The target was a GIY-YIG catalytic domain-containing protein from Pseudomonadota.

Target sequence: MTKPQLLSILRNHKWSNLPTSPGVYWWYFPHTALDHLRIAEFCDVKKLRLRTAPDGKVCLYHGLAKSLAQRVEWHAAQKLTLSCLQTGFLSTFRFTLLALNGFDYSEGEEKIDEYFDALSVSWRSTRTREEAESIECSELNGEYYYPLNIQANRRPELLAYIRHLKVLRSAYKKRYTNQ

Starting binder sequence: GKDLDELARLLDSGEATQNELVAKMPQIHFKFKKEMKESGGAGAEKARAKLAELRKMHDDYFDDQR

Backbone model:
Amino acid sequence: MTKPQLLSILRNHKWSNLPTSPGVYWWYFPHTALDHLRIAEFCDVKKLRLRTAPDGKVCLYHGLAKSLAQRVEWHAAQKLTLSCLQTGFLSTFRFTLLALNGFDYSEGEEKIDEYFDALSVSWRSTRTREEAESIECSELNGEYYYPLNIQANRRPELLAYIRHLKVLRSAYKKRYTNQ
Amino acid sequence: GKDLDELARLLDSGEATQNELVAKMPQIHFKFKKEMKESGGAGAEKARAKLAELRKMHDDYFDDQR
Repeated sequence: MTKPQLLSILRNHKWSNLPTSPGVYWWYFPHTALDHLRIAEFCDVKKLRLRTAPDGKVCLYHGLAKSLAQRVEWHAAQKLTLSCLQTGFLSTFRFTLLALNGFDYSEGEEKIDEYFDALSVSWRSTRTREEAESIECSELNGEYYYPLNIQANRRPELLAYIRHLKVLRSAYKKRYTNQ
Repeated sequence: GKDLDELARLLDSGEATQNELVAKMPQIHFKFKKEMKESGGAGAEKARAKLAELRKMHDDYFDDQR
């Protein structure tokens, strides 16, 4: 597992510092995100063991990729078009964060990019996607909690927050596709 | 299948930028949706299978949270 790398640096290098191999990754947020993203409203944060970076950021999201470089770029830089929202060909992590921040989907690309640029990501290359899947499964069921992992996250302490995220995303999508 | 074969090639080779793929995937989706609505029986089922394949390609490469 690499040291957490600041997203603005990875963007400035056009993602070239990331491997194209399969792997797993961890996304780190300022500690204030527990309040800003309303996690503390739905969860007893004292009961959430969170993976912590040396600079005090907390990991809120864990995932796997067929290509680490492609997946990190997709989350951090995917263009926000109406057709992608309508069809669901989008990063749900990026869309969830856009909705949580209250940014306007049609004009919010620069604001969500700036939000991502303050985050950090660490990763671990694997030989295969299947190896990455095994690591992700172990992480999601292990000692750390990942409040922003919506799919396959069955931790009872997070269920109310995950339901909130699903409702929020549905309402946000409806606002921009059905008018 | 030419649309899906070309998309798979672009994803595996890295020749297309992510912004180009953002445009292409919804275009292919709407094309298959139109085929599904205009066809009956086996034609509609074939179009539905192509939509499912397109979704799987997206999820495999880009979206682990769907």

All structures and binding effects described here were predicted computationally, not measured.

## Step 1: V22N+H29V+H58N

In binder helix 2, V22 lay against target W74, T81 and C84, and H29 against target T87 and F89. H58, in helix 3, contacted target F89 and hydrogen-bonded to the L90 backbone. Computed binding fell sharply, and the starting design remained the reference. No reliable pose emerged, possibly because polar or smaller side chains covered the target's aromatic rings poorly.

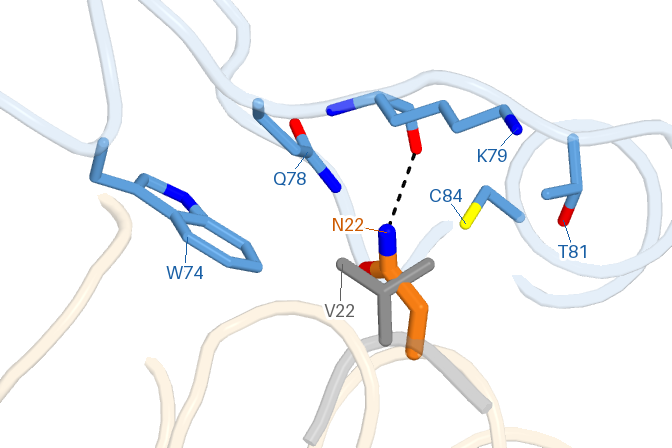
V22N near target W74, T81 and C84, with the old side chain gray, the new one orange and target residues blue. Dashes in these pictures mark polar contacts in a single prediction; the text goes by what most predictions agree on, which may be fewer bonds.

## Step 2: L11D+R55Y+D64L

L11, in helix 1, grazed target Q70, while R55, in helix 3, touched target F89 and hydrogen-bonded to the T87 and G88 backbone. D64, in the binder's tail, formed a salt bridge with target R71. The calculation strongly disfavored the variant. Its placement was uncertain, though lost polar contacts may have contributed.

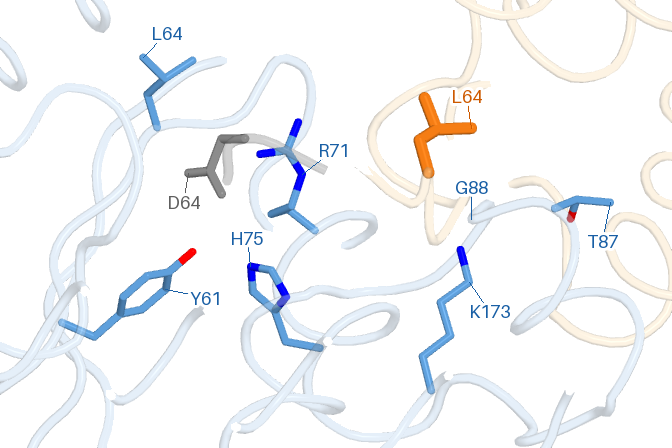
D64L overlaid on the reference pose, near target Y61, L64 and R71.

## Step 3: P26G+R55M+D63Y

P26, in helix 2, rested on target S83 and C84, R55 bound the target backbone, and tail residue D63 hydrogen-bonded to target T92. The replacements were predicted to be neutral and were not retained. G26 made only glancing contact and M55 kept only target F89, but Y63 reached target A65, K66 and R129. Gains and losses may have canceled.

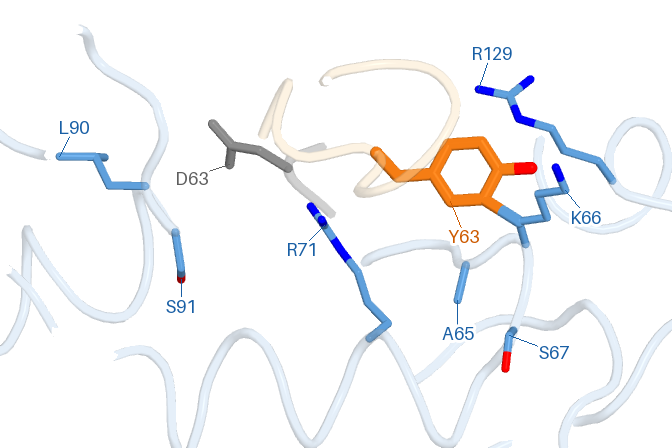
D63Y near target A65, K66 and R129.

## Step 4: L54F+F62L

Both positions lay in helix 3, with L54 against target F89 and F62 against target W74. The pair was expected to hurt binding substantially. No dependable pose was available to explain this, although crowding at 54 or loss of the ring at 62 was plausible.

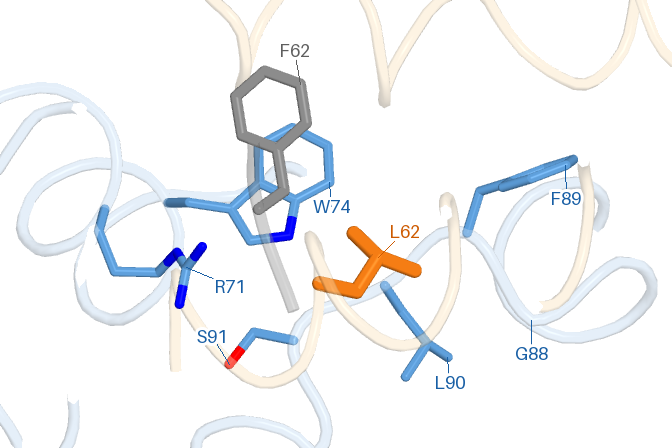
F62L overlaid on the reference pose, near target R71, W74 and F89.

## Step 5: P26A+H29Y+Q65D

P26 touched target S83 and C84, H29 touched target T87 and F89, and tail residue Q65 contacted target Y61, T92 and I150. Computed binding rose markedly, and this variant became the reference. Y29 kept the histidine's partners, A26 made light contact, and D65 hydrogen-bonded to target Y61 and T92. Binder D60 and Y61 also gained backbone hydrogen bonds to target K66. Removing proline may have regularized helix 2, and tyrosine may have covered target F89 better, but neither effect was isolated.

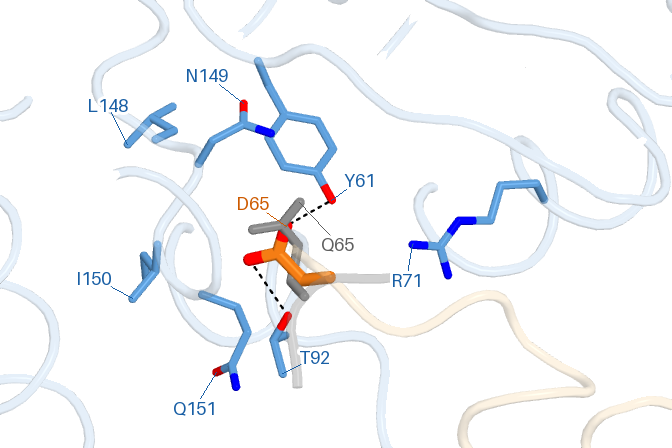
Q65D near target Y61, T92 and I150.

## Step 6: Q18S+V22M+R55L

Q18, in helix 2, lay on target E73 and W74 and hydrogen-bonded to the Q70 backbone. V22 touched target W74, and R55 bound the backbone of target T87 and G88. The set was predicted to be strongly deleterious. S18 gained a hydrogen bond to target E73 and M22 reached target F89, but L55 could not supply arginine's hydrogen bonds, and binder D60 and Y61 lost theirs to target K66. These combined losses probably outweighed the gains.

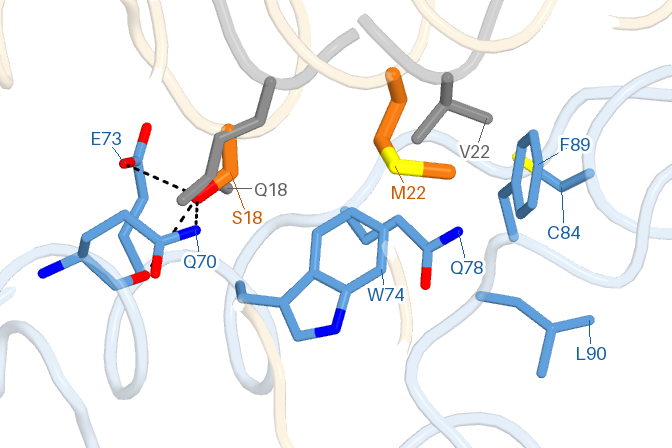
Q18S and V22M near target Q70, E73, W74 and F89.

## Step 7: M25F+Y29H+L54F

M25 and Y29 in helix 2 and L54 in helix 3 all converged on target F89. Computed binding dropped steeply, leaving no trustworthy pose. Added phenylalanines may have crowded this site, and returning to histidine may have undone part of the earlier gain.

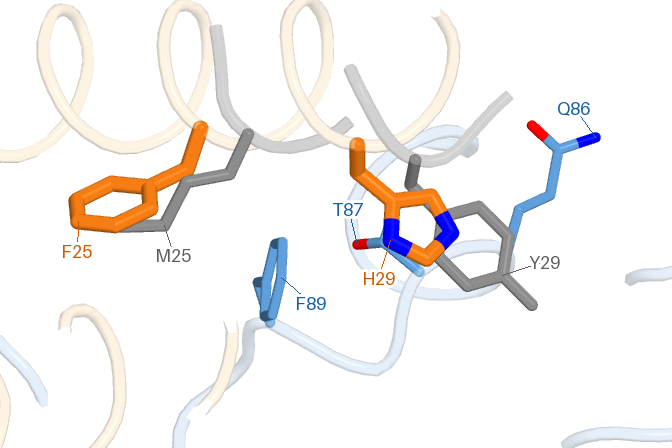
Y29H and M25F near target Q86, T87 and F89.

## Step 8: H58L+D64Q

H58 contacted target F89, while D64 now only brushed target R71, L90 and T92. This pair was heavily disfavored by the calculation. L58 still touched target F89 and Q64 remained peripheral, while binder Y61 lost its backbone hydrogen bond to target K66. These small differences did not readily explain so large an effect.

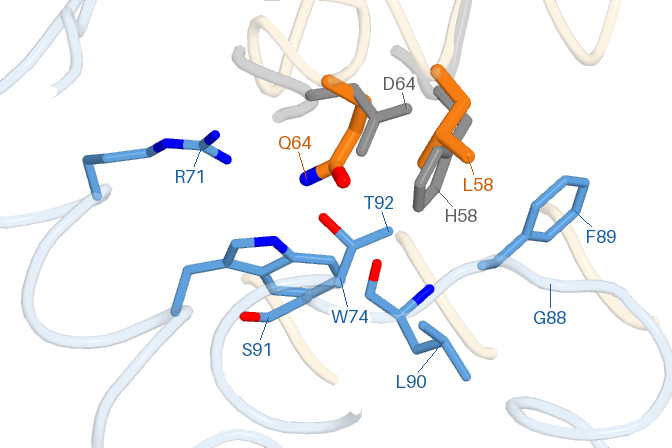
D64Q and H58L near target R71, F89 and L90.

## Step 9: A26Y+H58L+D65W

A26 skimmed target S83, T87 and F89, H58 touched target F89, and D65 hydrogen-bonded to target Y61 and T92. A large loss of binding was predicted. Y26 packed more extensively, but W65 exchanged the aspartate's hydrogen bonds for contact with target R129, and binder Y61 lost backbone bonds to target K66 and Q70. H58L, shared with step 8, was a possible common cause.

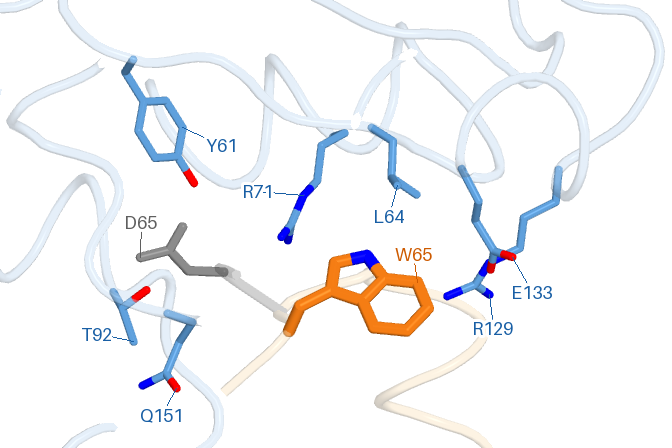
D65W near target Y61, T92 and R129.

## Step 10: A26N+D64N

A26 made light contact around target S83 and T87, as did D64 around target R71 and L90. Computed binding went up, and the variant became the reference. N26 packed against target S83 and T87 and hydrogen-bonded to T87, binder F30 gained contact with S83, and N64 stayed marginal. A small amide plausibly suited these hydroxyl-bearing residues, although the charge removed at 64 may also have mattered.

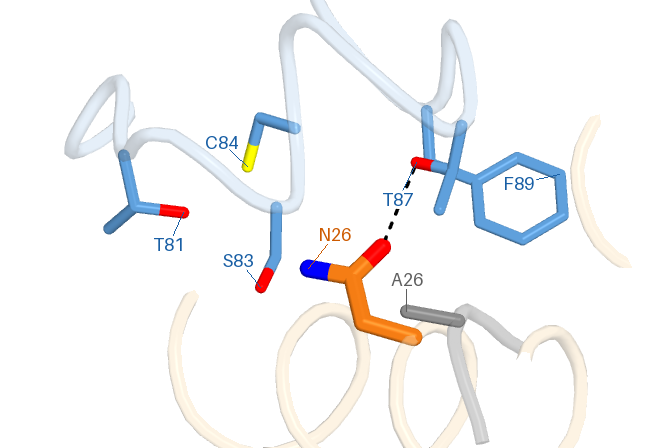
A26N near target S83, C84 and T87.

## Step 11: Q18R+F30T+F62W

Q18 hydrogen-bonded to the backbone of target Q70 and W74. F30, in helix 2, covered target S83, Q86 and T87, and F62 touched target W74. The replacements were expected to hurt considerably. R18 traded glutamine's hydrogen bonds for others, including a salt bridge with target E73, and W62 kept the same partners. T30 had no persistent contact, suggesting that it was too short to cover the target loop.

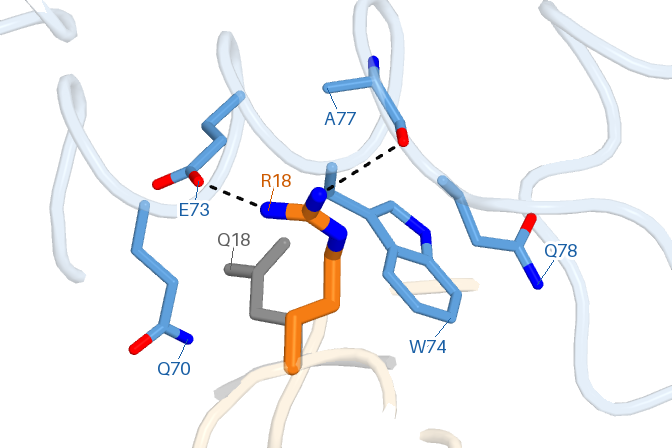
Q18R near target E73, W74, A77 and Q78.

## Step 12: Q18F+V22A+F62N

Q18, V22 and F62 all bordered target W74. The calculation disfavored their replacement by a wide margin. Each new residue still touched W74, and N62 hydrogen-bonded to it, but the binder shifted. F18 lacked glutamine's hydrogen bonds, and F30 lost contact with target S83 and Q86. Altered packing around the tryptophan may have displaced the helices.

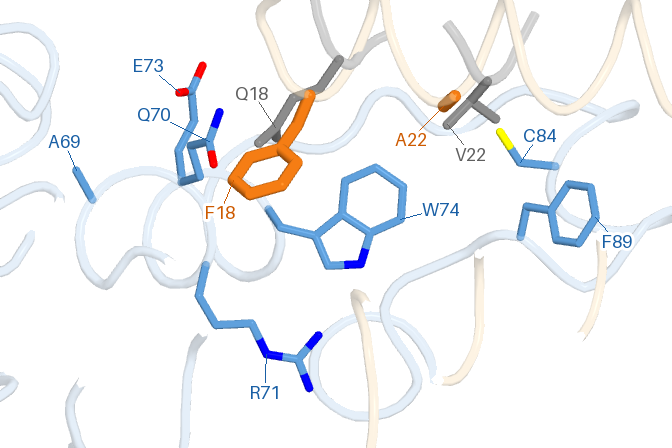
Q18F and V22A near target Q70, E73 and W74.

## Step 13: D12E+H58Y+D65P

D12, in helix 1, had no stable target contact, H58 touched target F89, and D65 by now lay only loosely against the target. Computed binding was essentially unchanged, so the reference was kept. Y58 contacted target W74 and F89 and hydrogen-bonded to the L90 backbone, while E12 and P65 contributed little contact. Losses at binder Q18, R55 and D63 may have offset the gain.

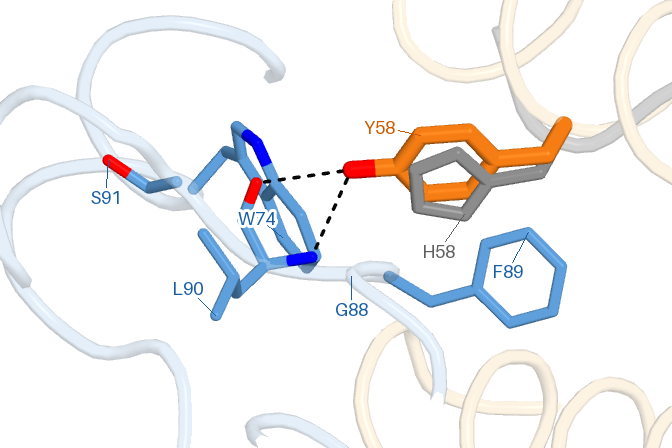
H58Y near target W74, F89 and L90.

## Step 14: F30L+L54R

F30 spanned target S83, Q86 and T87, and L54 lay against target F89. The pair was predicted to be highly deleterious. L30 retained only T87, R54 made no lasting contact, and binder Y29 lost touch with F89. A smaller side chain at 30 and a charged one at 54 probably loosened the packing around this target loop.

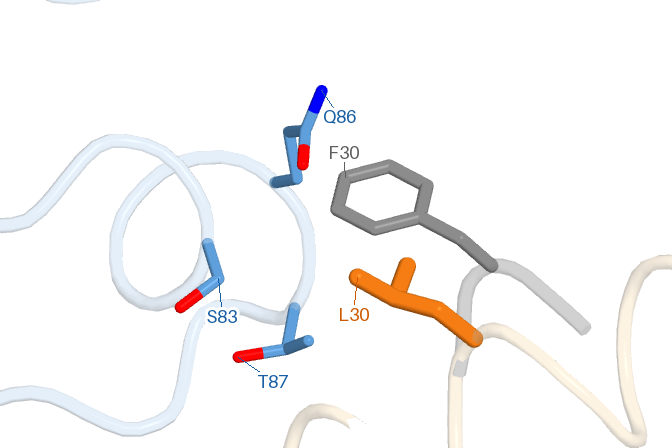
F30L near target S83, Q86 and T87.

## Step 15: N26E+R55E+D63Q

N26 hydrogen-bonded to target T87, R55 bound the backbone of target T87 and G88, and D63 now formed a salt bridge with target R129. Computed binding went down sharply. E26 hydrogen-bonded to target S83 and C84 instead, E55 kept only target F89, and Q63 lost the salt bridge. A carboxylate at 55 would be a poor partner for backbone carbonyls, which may have compounded the other changes.

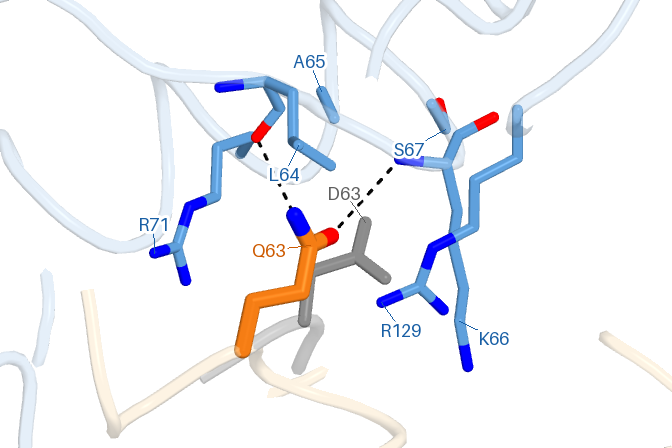
D63Q near target K66, R71 and R129.

## Design and target preferences

The best design came from step 10 and carried P26N+H29Y+D64N+Q65D relative to the start. It had a confidently modelled interface and far better predicted binding.

Final binder sequence: GKDLDELARLLDSGEATQNELVAKMNQIYFKFKKEMKESGGAGAEKARAKLAELRKMHDDYFDNDR

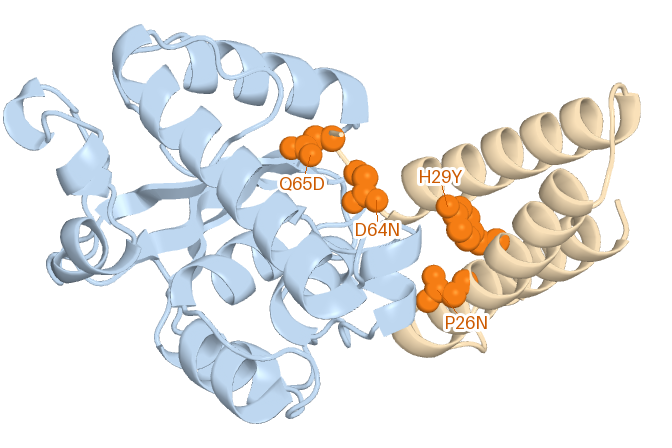
The final complex, with the target pale blue, the binder pale orange and side chains differing from the start as orange spheres.

Because replacements were always combined, preferences at individual positions remained inferences. The predictions favored close packing around two target aromatics: binder Q18, V22 and F62 at W74, and binder M25, Y29, L54, R55 and H58 at F89. Moderately sized aliphatic residues suited 22, 25 and 54, and rings suited 29, 58 and 62, with histidine or tyrosine acceptable at 58. Along target S83, Q86 and T87, the favored combination was a small amide at binder 26 and phenylalanine at 30.

Polar contacts completed the modelled interface. Binder Q18, N19 and R55 hydrogen-bonded to the target backbone, the binder backbone from 60 to 63 engaged target K66, Q70 and R71, and D63 paired with target R129. R55 and D63 were not indispensable, since both were replaced in a neutral variant.

The predictions disfavored combinations that shrank binder 30, placed phenylalanine or arginine at 54, put leucine or asparagine at 58, or replaced Q18, V22 or F62. An added salt bridge or extra bulk did not by itself ensure better computed binding.